The target was a disease resistance protein from Solanoideae.

Target sequence: MLKVSDCGKWRNLMSTSVGRGALNLRILKIDGCQSMEEVITKEEQQGEGTMTLFPLLEELKLWDLPKLGHFFLTNEALEFPFLREVLIDDCPEMKTFVQQGISVSTPSLKWVNYDDKVKLDDLNTWTQQRFTSQVCLV

Starting binder sequence: DNYVVMEFETKDLTVIVELTKEGKAIVFFQSGKYIKIVTIPDDVLRKLKSLIFLVASGEDPKLPTAEDKIDYLYDTLKAQ

A model of the two together, with the target as the first chain:
Amino acid sequence: MLKVSDCGKWRNLMSTSVGRGALNLRILKIDGCQSMEEVITKEEQQGEGTMTLFPLLEELKLWDLPKLGHFFLTNEALEFPFLREVLIDDCPEMKTFVQQGISVSTPSLKWVNYDDKVKLDDLNTWTQQRFTSQVCLV
Amino acid sequence: DNYVVMEFETKDLTVIVELTKEGKAIVFFQSGKYIKIVTIPDDVLRKLKSLIFLVASGEDPKLPTAEDKIDYLYDTLKAQ
Repeated sequence: MLKVSDCGKWRNLMSTSVGRGALNLRILKIDGCQSMEEVITKEEQQGEGTMTLFPLLEELKLWDLPKLGHFFLTNEALEFPFLREVLIDDCPEMKTFVQQGISVSTPSLKWVNYDDKVKLDDLNTWTQQRFTSQVCLV
Repeated sequence: DNYVVMEFETKDLTVIVELTKEGKAIVFFQSGKYIKIVTIPDDVLRKLKSLIFLVASGEDPKLPTAEDKIDYLYDTLKAQ
């Protein structure tokens, strides 16, 4: 488990190489980080294909992150084969999970924001729909 | 009024980081009964957080035990 709270000056949590090395992380929670703009920062683009970060991740909870714009700004497809629960709340600037049009495969996802009624096989699509719903309340 | 900003937990290693109002970071390393504590400036923590993640989660053959990882990280942070 990694839990990060109230990290006022951190713009990101870790690089791509560190995220690949976190082989056994099952739970990631981040809240109250006022300056965080992305969770994963890109060090280097190596090529095309599906990238695996946190391969055993089961829970992802992001809340109260006012400047968070993306989880990871990448043009590479991601896969979270065991991710079952996602919370993304009070993240008003989070438009997409990754770059628009890129796939984030979540075949095991059961709940997003405590809602099990939405079929979710792509977390990037869900994140974009969530953001669009908020903006439409003008 | 210290508050926990980071809690990293593996099967045999725990790292807890608290921030103080004075801009210090208190880093607690624990593996069972083996405990080390170091205080560093906040800007040092920001520069070295990736090293903490890599060593704590890594499989470096020179650091085969949690205690070896704790000693390496403690000595590195203390030298700052």

All structures were computed, and the effect of each swap was inferred from those predictions rather than measured.

## Variant 1: Asp42 to Arg and Phe53 to Tyr

For Asp42 to Arg with Phe53 to Tyr, the predicted verdict on binding was unfavorable against the starting design, which served as the reference. In the binder's first helix, Asp42 had formed a salt bridge with target Lys9, and Phe53 had rested against target Leu13, Met14 and Val18. The variant could not be placed reliably on the target. Charge repulsion at Lys9 or a hydroxyl among nonpolar groups might have been responsible, but the two could not be separated.

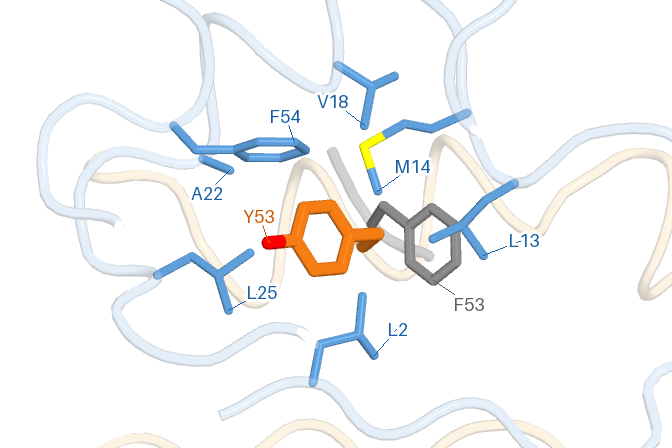
Phe53 to Tyr, with the old side chain in gray, the new one in orange and target residues, including Leu13, Met14 and Val18, in blue. Throughout, dashed lines are the polar contacts of just the one model drawn; only those that persist from model to model count as bonds in the text.

## Variant 2: Phe53 to Arg

Phe53 to Arg amounted to a downgrade in predicted binding. The swap replaced an aromatic ring with a long, charged side chain, and no dependable bound arrangement emerged. Burying a charge is costly without a partner, and the nonpolar side chains of target Leu13, Met14 and Val18 probably offered little compensation.

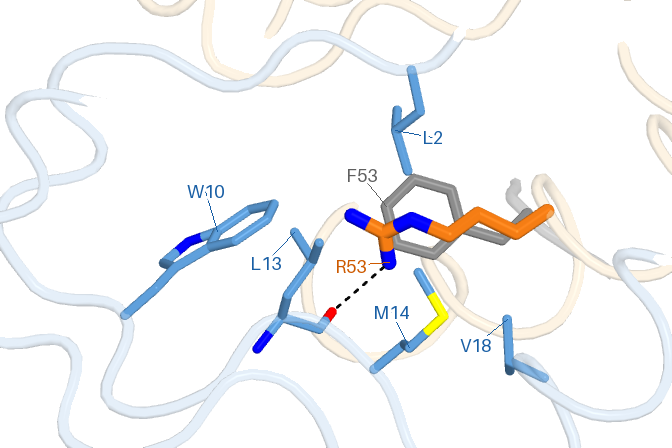
Phe53 to Arg beside target Leu2, Trp10, Leu13, Met14 and Val18.

## Variant 3: Asp1 to Asn

With Asp1 to Asn, modelled binding held about steady. Neither residue, in the loop at the binder's amino terminus, made lasting contact with the target, so the lost charge presumably mattered little. The swap was not kept.

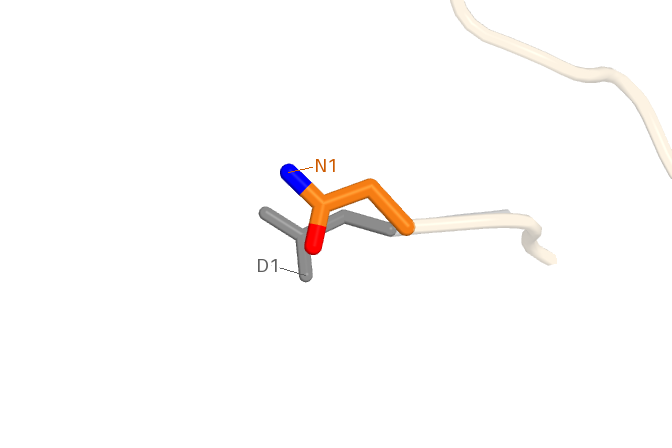
Asp1 to Asn, with no target residue near enough to be drawn.

## Variant 4: Gly23 to Asn

The predicted affinity of the Gly23 to Asn variant stayed roughly level with the reference. Glycine, in the binder's third strand, had no persistent contact with the target, while asparagine just grazed target Lys9. So marginal a contact apparently added little, and glycine was retained.

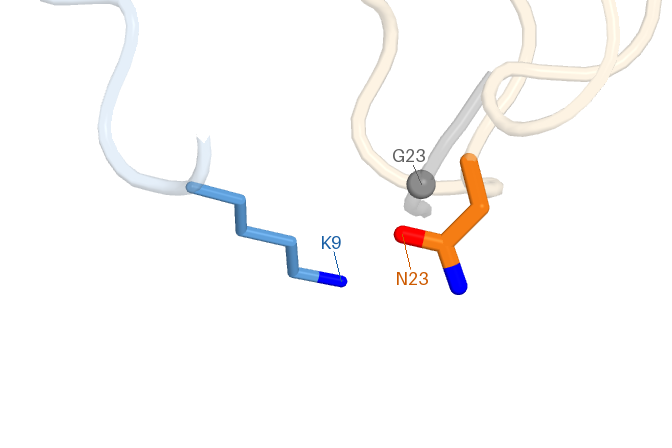
Gly23 to Asn near target Lys9.

## Variant 5: Val4 to Ser

The computed interface for Val4 to Ser was worse than that of the reference. Val4, in the binder's first strand, had only brushed target Ser5, and the variant's placement was uncertain, so the contacts did not explain the loss. Valine favors strand conformations more than serine does, and it may have steadied the segment in which binder Val5, Glu7 and Glu9 hydrogen-bonded to the target's backbone.

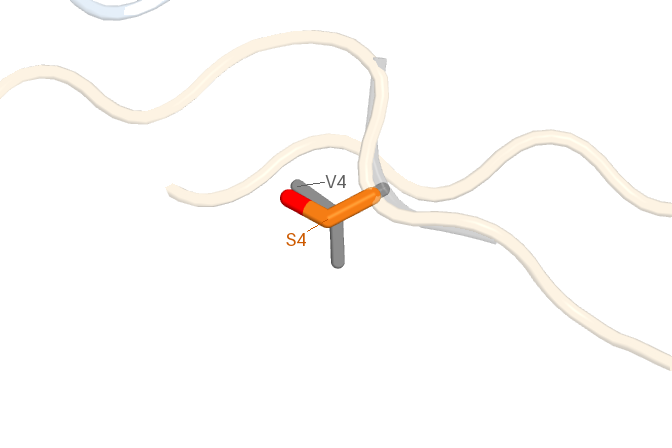
Val4 to Ser, with no target residue within drawing distance.

## Variant 6: Ser50 to Arg

What Ser50 to Arg produced was weaker predicted binding. The small serine in the binder's first helix had lightly touched target Val18, whereas arginine left the complex without a well-defined geometry. A light contact need not mean spare room, and the bulky, charged side chain may have crowded the approach to the target's helix.

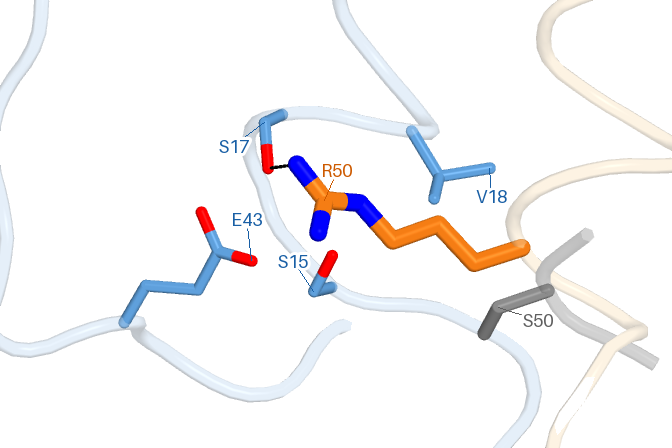
Ser50 to Arg with target Ser15, Ser17, Val18 and Glu43.

## Variant 7: Phe8 to Asn

For Phe8 to Asn, the computed verdict on binding was unfavorable. Phe8 had extended from the binder's first strand to lie against target Leu2, but the variant had no trustworthy position on the target. Asparagine is polar and a poor strand former, so it could have both removed a hydrophobic contact and unsettled the strand.

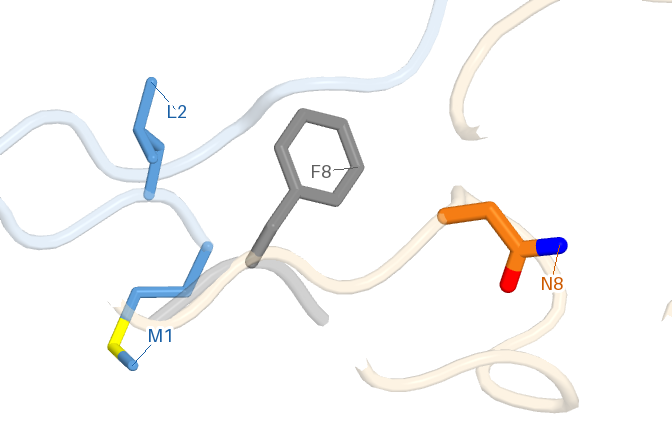
Phe8 to Asn, with the variant overlaid on the earlier design's pose beside target Met1 and Leu2.

## Variant 8: Asp42 to Trp

Asp42 to Trp could be regarded as neutral for predicted binding. The salt bridge to target Lys9 disappeared, and the new indole ring lay against target Trp10. Binder Arg46 also ceased to sit near the like charge of Lys9. The added packing and reduced repulsion may have offset the lost ion pair. The reference remained unchanged.

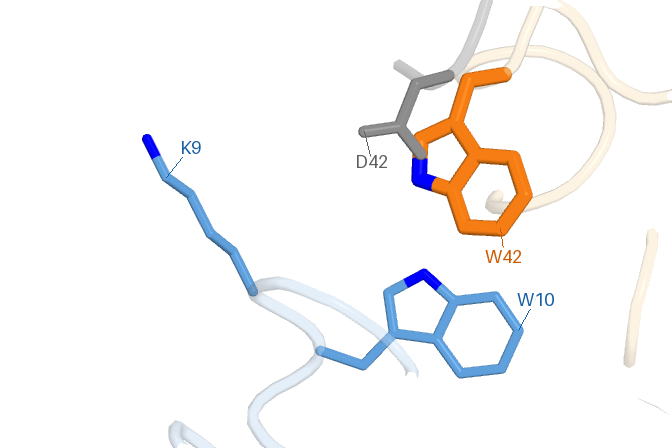
Asp42 to Trp next to target Lys9 and Trp10.

## Variant 9: Met6 to Phe

The consequence of Met6 to Phe was that modelled binding worsened. Methionine, in the binder's first strand, had contacted target Leu2, and with phenylalanine no convincing complex was obtained. Both are hydrophobic, which suggested a problem of shape: a rigid ring may not have fitted where a flexible chain did.

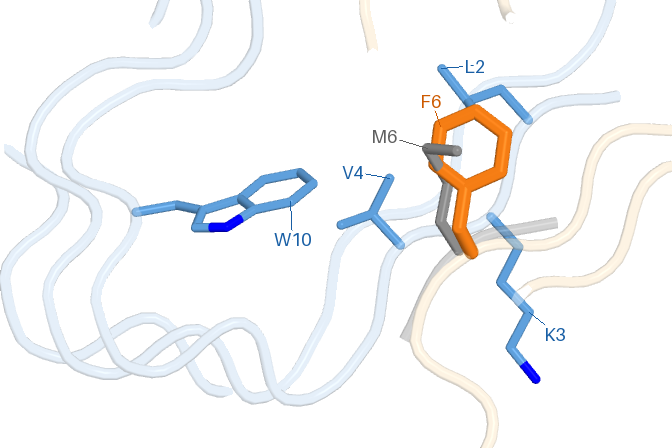
Met6 to Phe among target Leu2, Lys3, Val4 and Trp10.

## Variant 10: Glu9 to Val and Phe53 to Arg

With Glu9 to Val and Phe53 to Arg together, expected affinity sank below the reference. Binder Glu9 had shared a backbone hydrogen bond with target Met1, and Phe53 had covered the nonpolar patch around target Met14. The new contacts could not be assigned with confidence. Arg53 had already been unfavorable alone and could have accounted for the loss, so Val9 provided no rescue, but its own effect remained unknown.

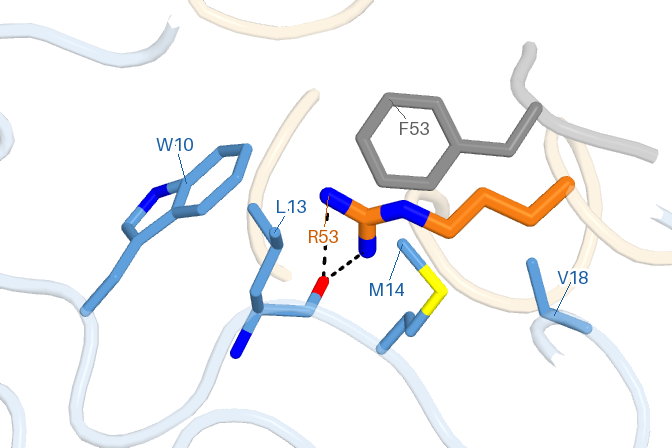
Phe53 to Arg with target Trp10, Leu13, Met14 and Val18.

## Variant 11: Ser50 to Gly

The computed interface for Ser50 to Gly was better than that of the reference. Like serine, glycine only skimmed target Val18, so no new contact at this position explained the gain. Glycine usually costs a helix some stability, but removing the side chain may have let the binder's helix settle closer, an interpretation consistent with the loss caused by arginine. This variant became the reference.

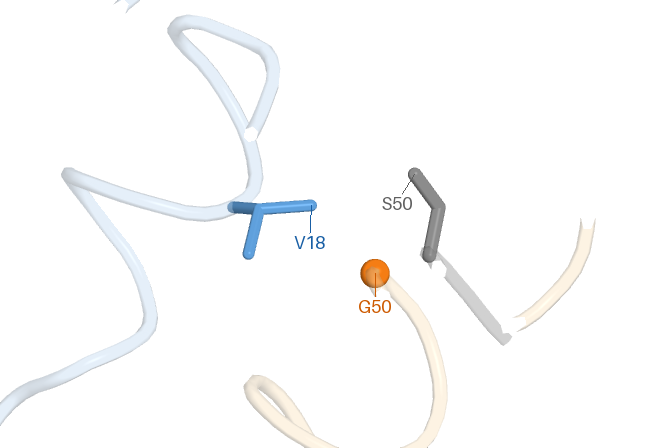
Ser50 to Gly opposite target Val18.

## Variant 12: Glu7 to Tyr

Glu7 to Tyr left predicted binding essentially unaltered. Both residues, in the binder's first strand, leaned on target Met1 and formed a backbone hydrogen bond with target Lys3. That bond required no particular side chain, which probably explained why such different residues served equally. Glu7 was retained.

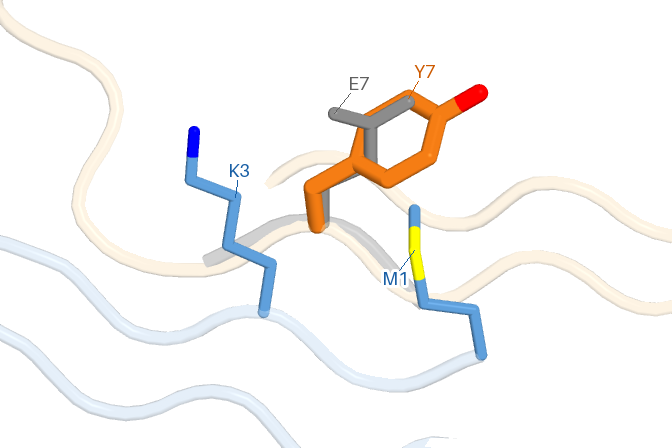
Glu7 to Tyr alongside target Met1 and Lys3.

## Variant 13: Leu54 to Tyr

For Leu54 to Tyr, the predicted verdict on binding was neutral. In the reference, this leucine of the binder's first helix met target Val18 and Gly21, whereas tyrosine kept only the contact with Val18. The site seemed to accommodate a larger side chain without rewarding it, and the swap was set aside.

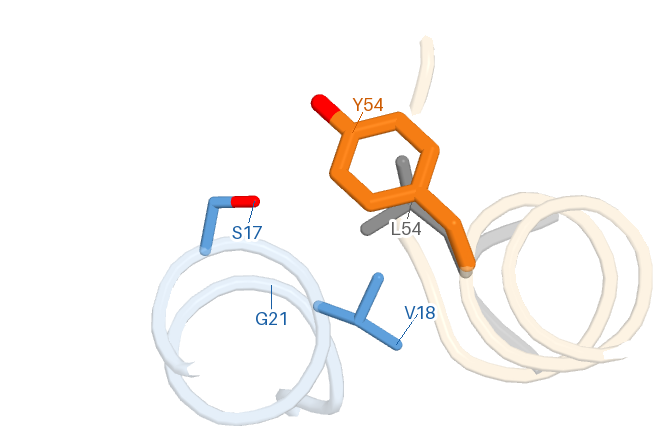
Leu54 to Tyr near target Ser17, Val18 and Gly21.

## Variant 14: Asp42 to Glu and Ser57 to Phe

Asp42 to Glu with Ser57 to Phe amounted to a large upgrade in predicted binding. Both lay in the binder's first helix. Ser57 had touched target Ala22 and formed a backbone hydrogen bond with Asn24. Phe57 kept these contacts, reached target Met1, Leu2 and Leu25, and added a backbone bond to Leu23. Meanwhile, binder Met6 shifted from target Leu2 to Val4 and Trp10, and binder Glu9 gained packing against target Met1.

Position 42 only grazed target Trp10 before and after. Burial of the new ring therefore seemed the likelier cause, although neither swap was tested alone. Both were carried into the new reference.

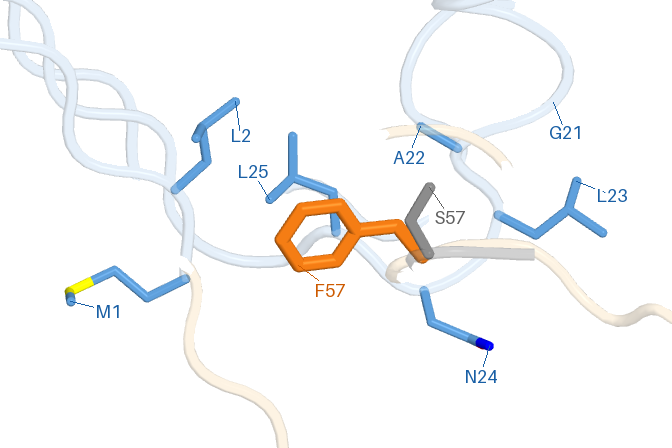
Ser57 to Phe among target residues including Met1, Leu2, Ala22, Leu23, Asn24 and Leu25.

## Variant 15: Leu45 to Ser

With Leu45 to Ser, modelled binding worsened sharply. Leucine, in the binder's first helix, had pressed against target Trp10, while serine made no sustained contact with the target. The short, polar side chain probably left part of the indole ring uncovered, and the size of the loss suggested that this hydrophobic contact was an anchor. Leu45 was retained.

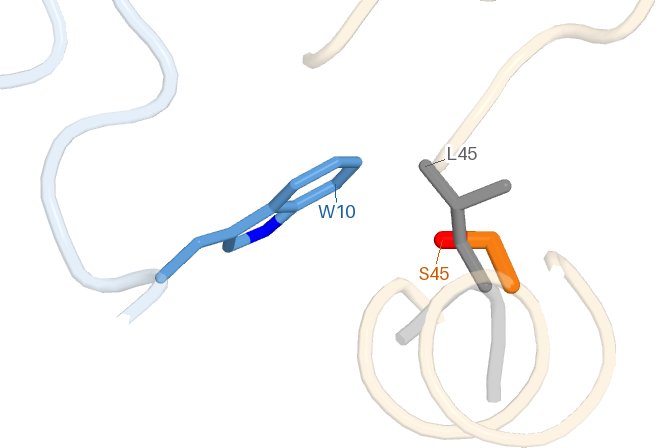
Leu45 to Ser beside target Trp10.

## Variant 16: Phe8 to Ile

The predicted affinity of the Phe8 to Ile variant rose far above the reference. Isoleucine preserved the contact with target Leu2, and binder Met6 returned to Leu2 from target Val4 and Trp10. Unlike the asparagine tried earlier, isoleucine is hydrophobic and beta-branched, so it may have supported the strand while fitting around Leu2 better than a ring. The contacts alone did not explain the size of the gain. This variant became the reference.

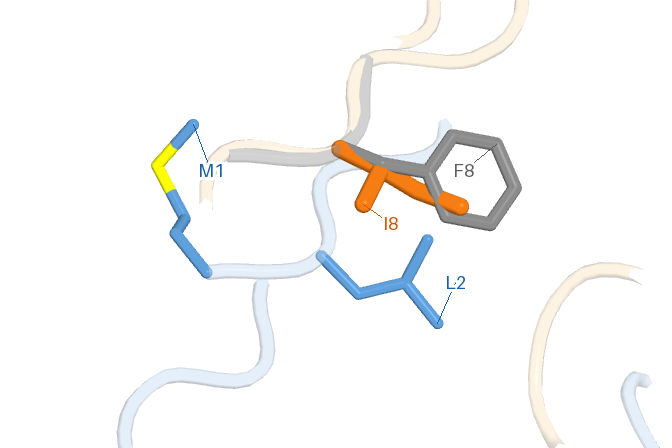
Phe8 to Ile next to target Met1 and Leu2.

## Variant 17: Met6 to Leu

The computed interface for Met6 to Leu was about equal to that of the reference. Methionine had rested on target Leu2, whereas leucine met target Val4 and Trp10, apparently an even exchange. Taken with the earlier phenylalanine result, this suggested that the site accepted aliphatic side chains more readily than an aromatic one. Met6 stayed.

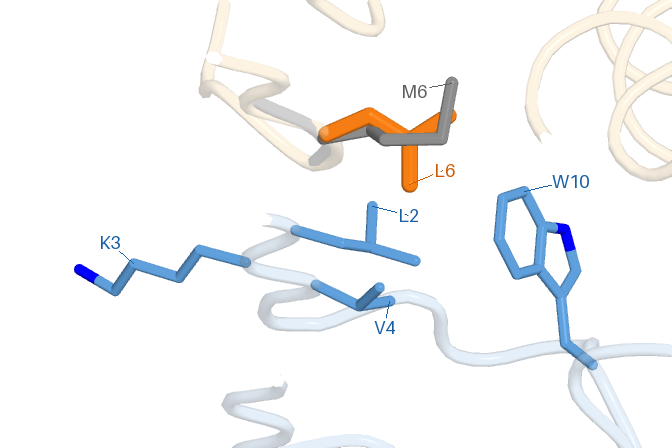
Met6 to Leu with target Leu2, Lys3, Val4 and Trp10.

## Variant 18: Phe53 to Asn

Phe53 to Asn produced little change in predicted binding. Asparagine kept contact with target Leu2 and Met14 but lost Leu13 and Val18. In possible compensation, binder Val5 gained contact with target Trp10, and binder Met6 with target Val4 and Trp10. A small, neutral residue may have been easier to accommodate than arginine, although arginine had been tested in a design without the later swaps. Phe53 was retained.

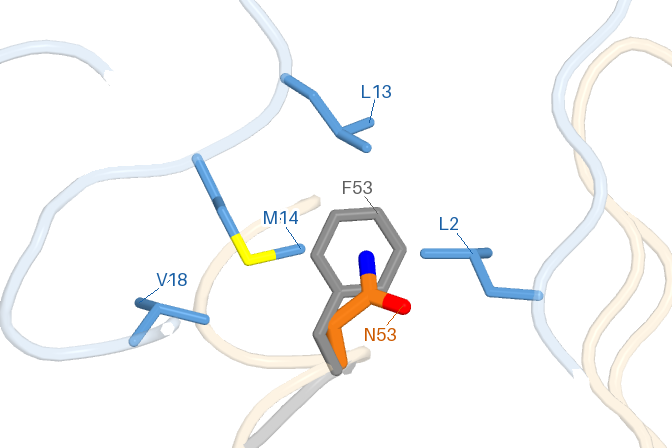
Phe53 to Asn facing target Leu2, Leu13, Met14 and Val18.

## Variant 19: Glu7 to Asp

For Glu7 to Asp, the computed verdict on binding was neutral. The shorter acidic residue kept the backbone hydrogen bond to target Lys3 and touched target Met1, which Glu7 no longer did in this reference. As with tyrosine, the main chain appeared to matter more than the side chain, and the swap was not adopted.

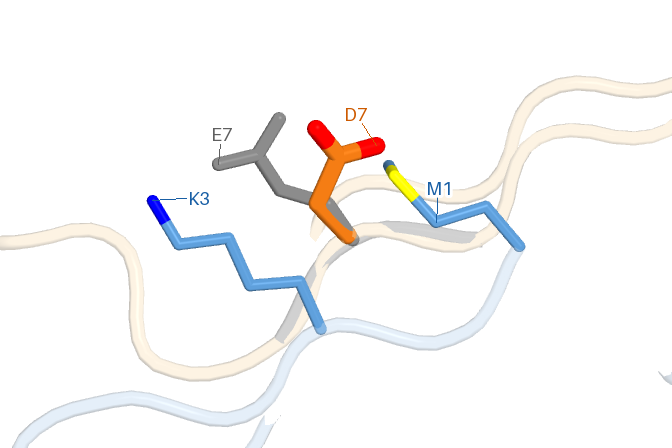
Glu7 to Asp beside target Met1 and Lys3.

## The final design and the target's preferences

The best design was variant 16, which combined Phe8 to Ile, Asp42 to Glu, Ser50 to Gly and Ser57 to Phe. Its interface was predicted with confidence and ranked far above that of the starting design.

Final binder sequence: DNYVVMEIETKDLTVIVELTKEGKAIVFFQSGKYIKIVTIPEDVLRKLKGLIFLVAFGEDPKLPTAEDKIDYLYDTLKAQ

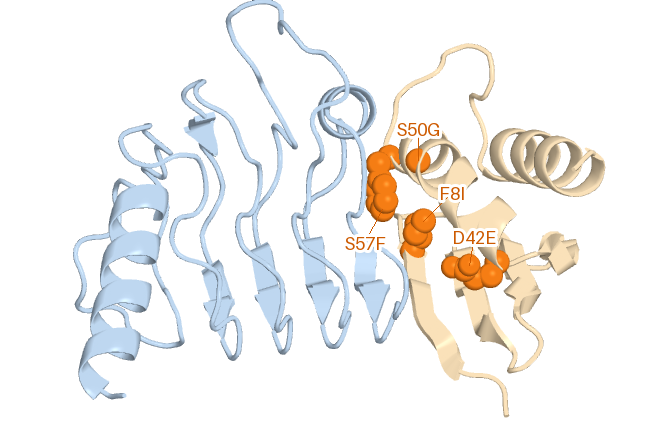
The whole final complex, with the target in pale blue, the binder in pale orange and the side chains that differ from the start as orange spheres.

The predictions favored a binder that presented a strand and a helix together. In the strand, binder Val5, Glu7 and Glu9 paired through the backbone with target Ser5, Lys3 and Met1, respectively. Position 7 tolerated varied side chains, but the positions facing target Leu2 did best with aliphatic ones: isoleucine at 8, and methionine at 6, where leucine served equally by turning toward target Val4 and Trp10.

In the helix, the predictions favored hydrophobic leucine at 45 against target Trp10, glycine at 50 opposite target Val18, and phenylalanine at 57 among target Met1, Leu2, Ala22 and Leu25, although that ring was only tested together with Glu42. Position 42 did not need its salt bridge, and position 53 accepted asparagine as well as phenylalanine in the final background.

The swaps to avoid, by these predictions, were those that put small polar residues at binder positions 4, 8 or 45, an aromatic ring at 6, or arginine at 50 or 53.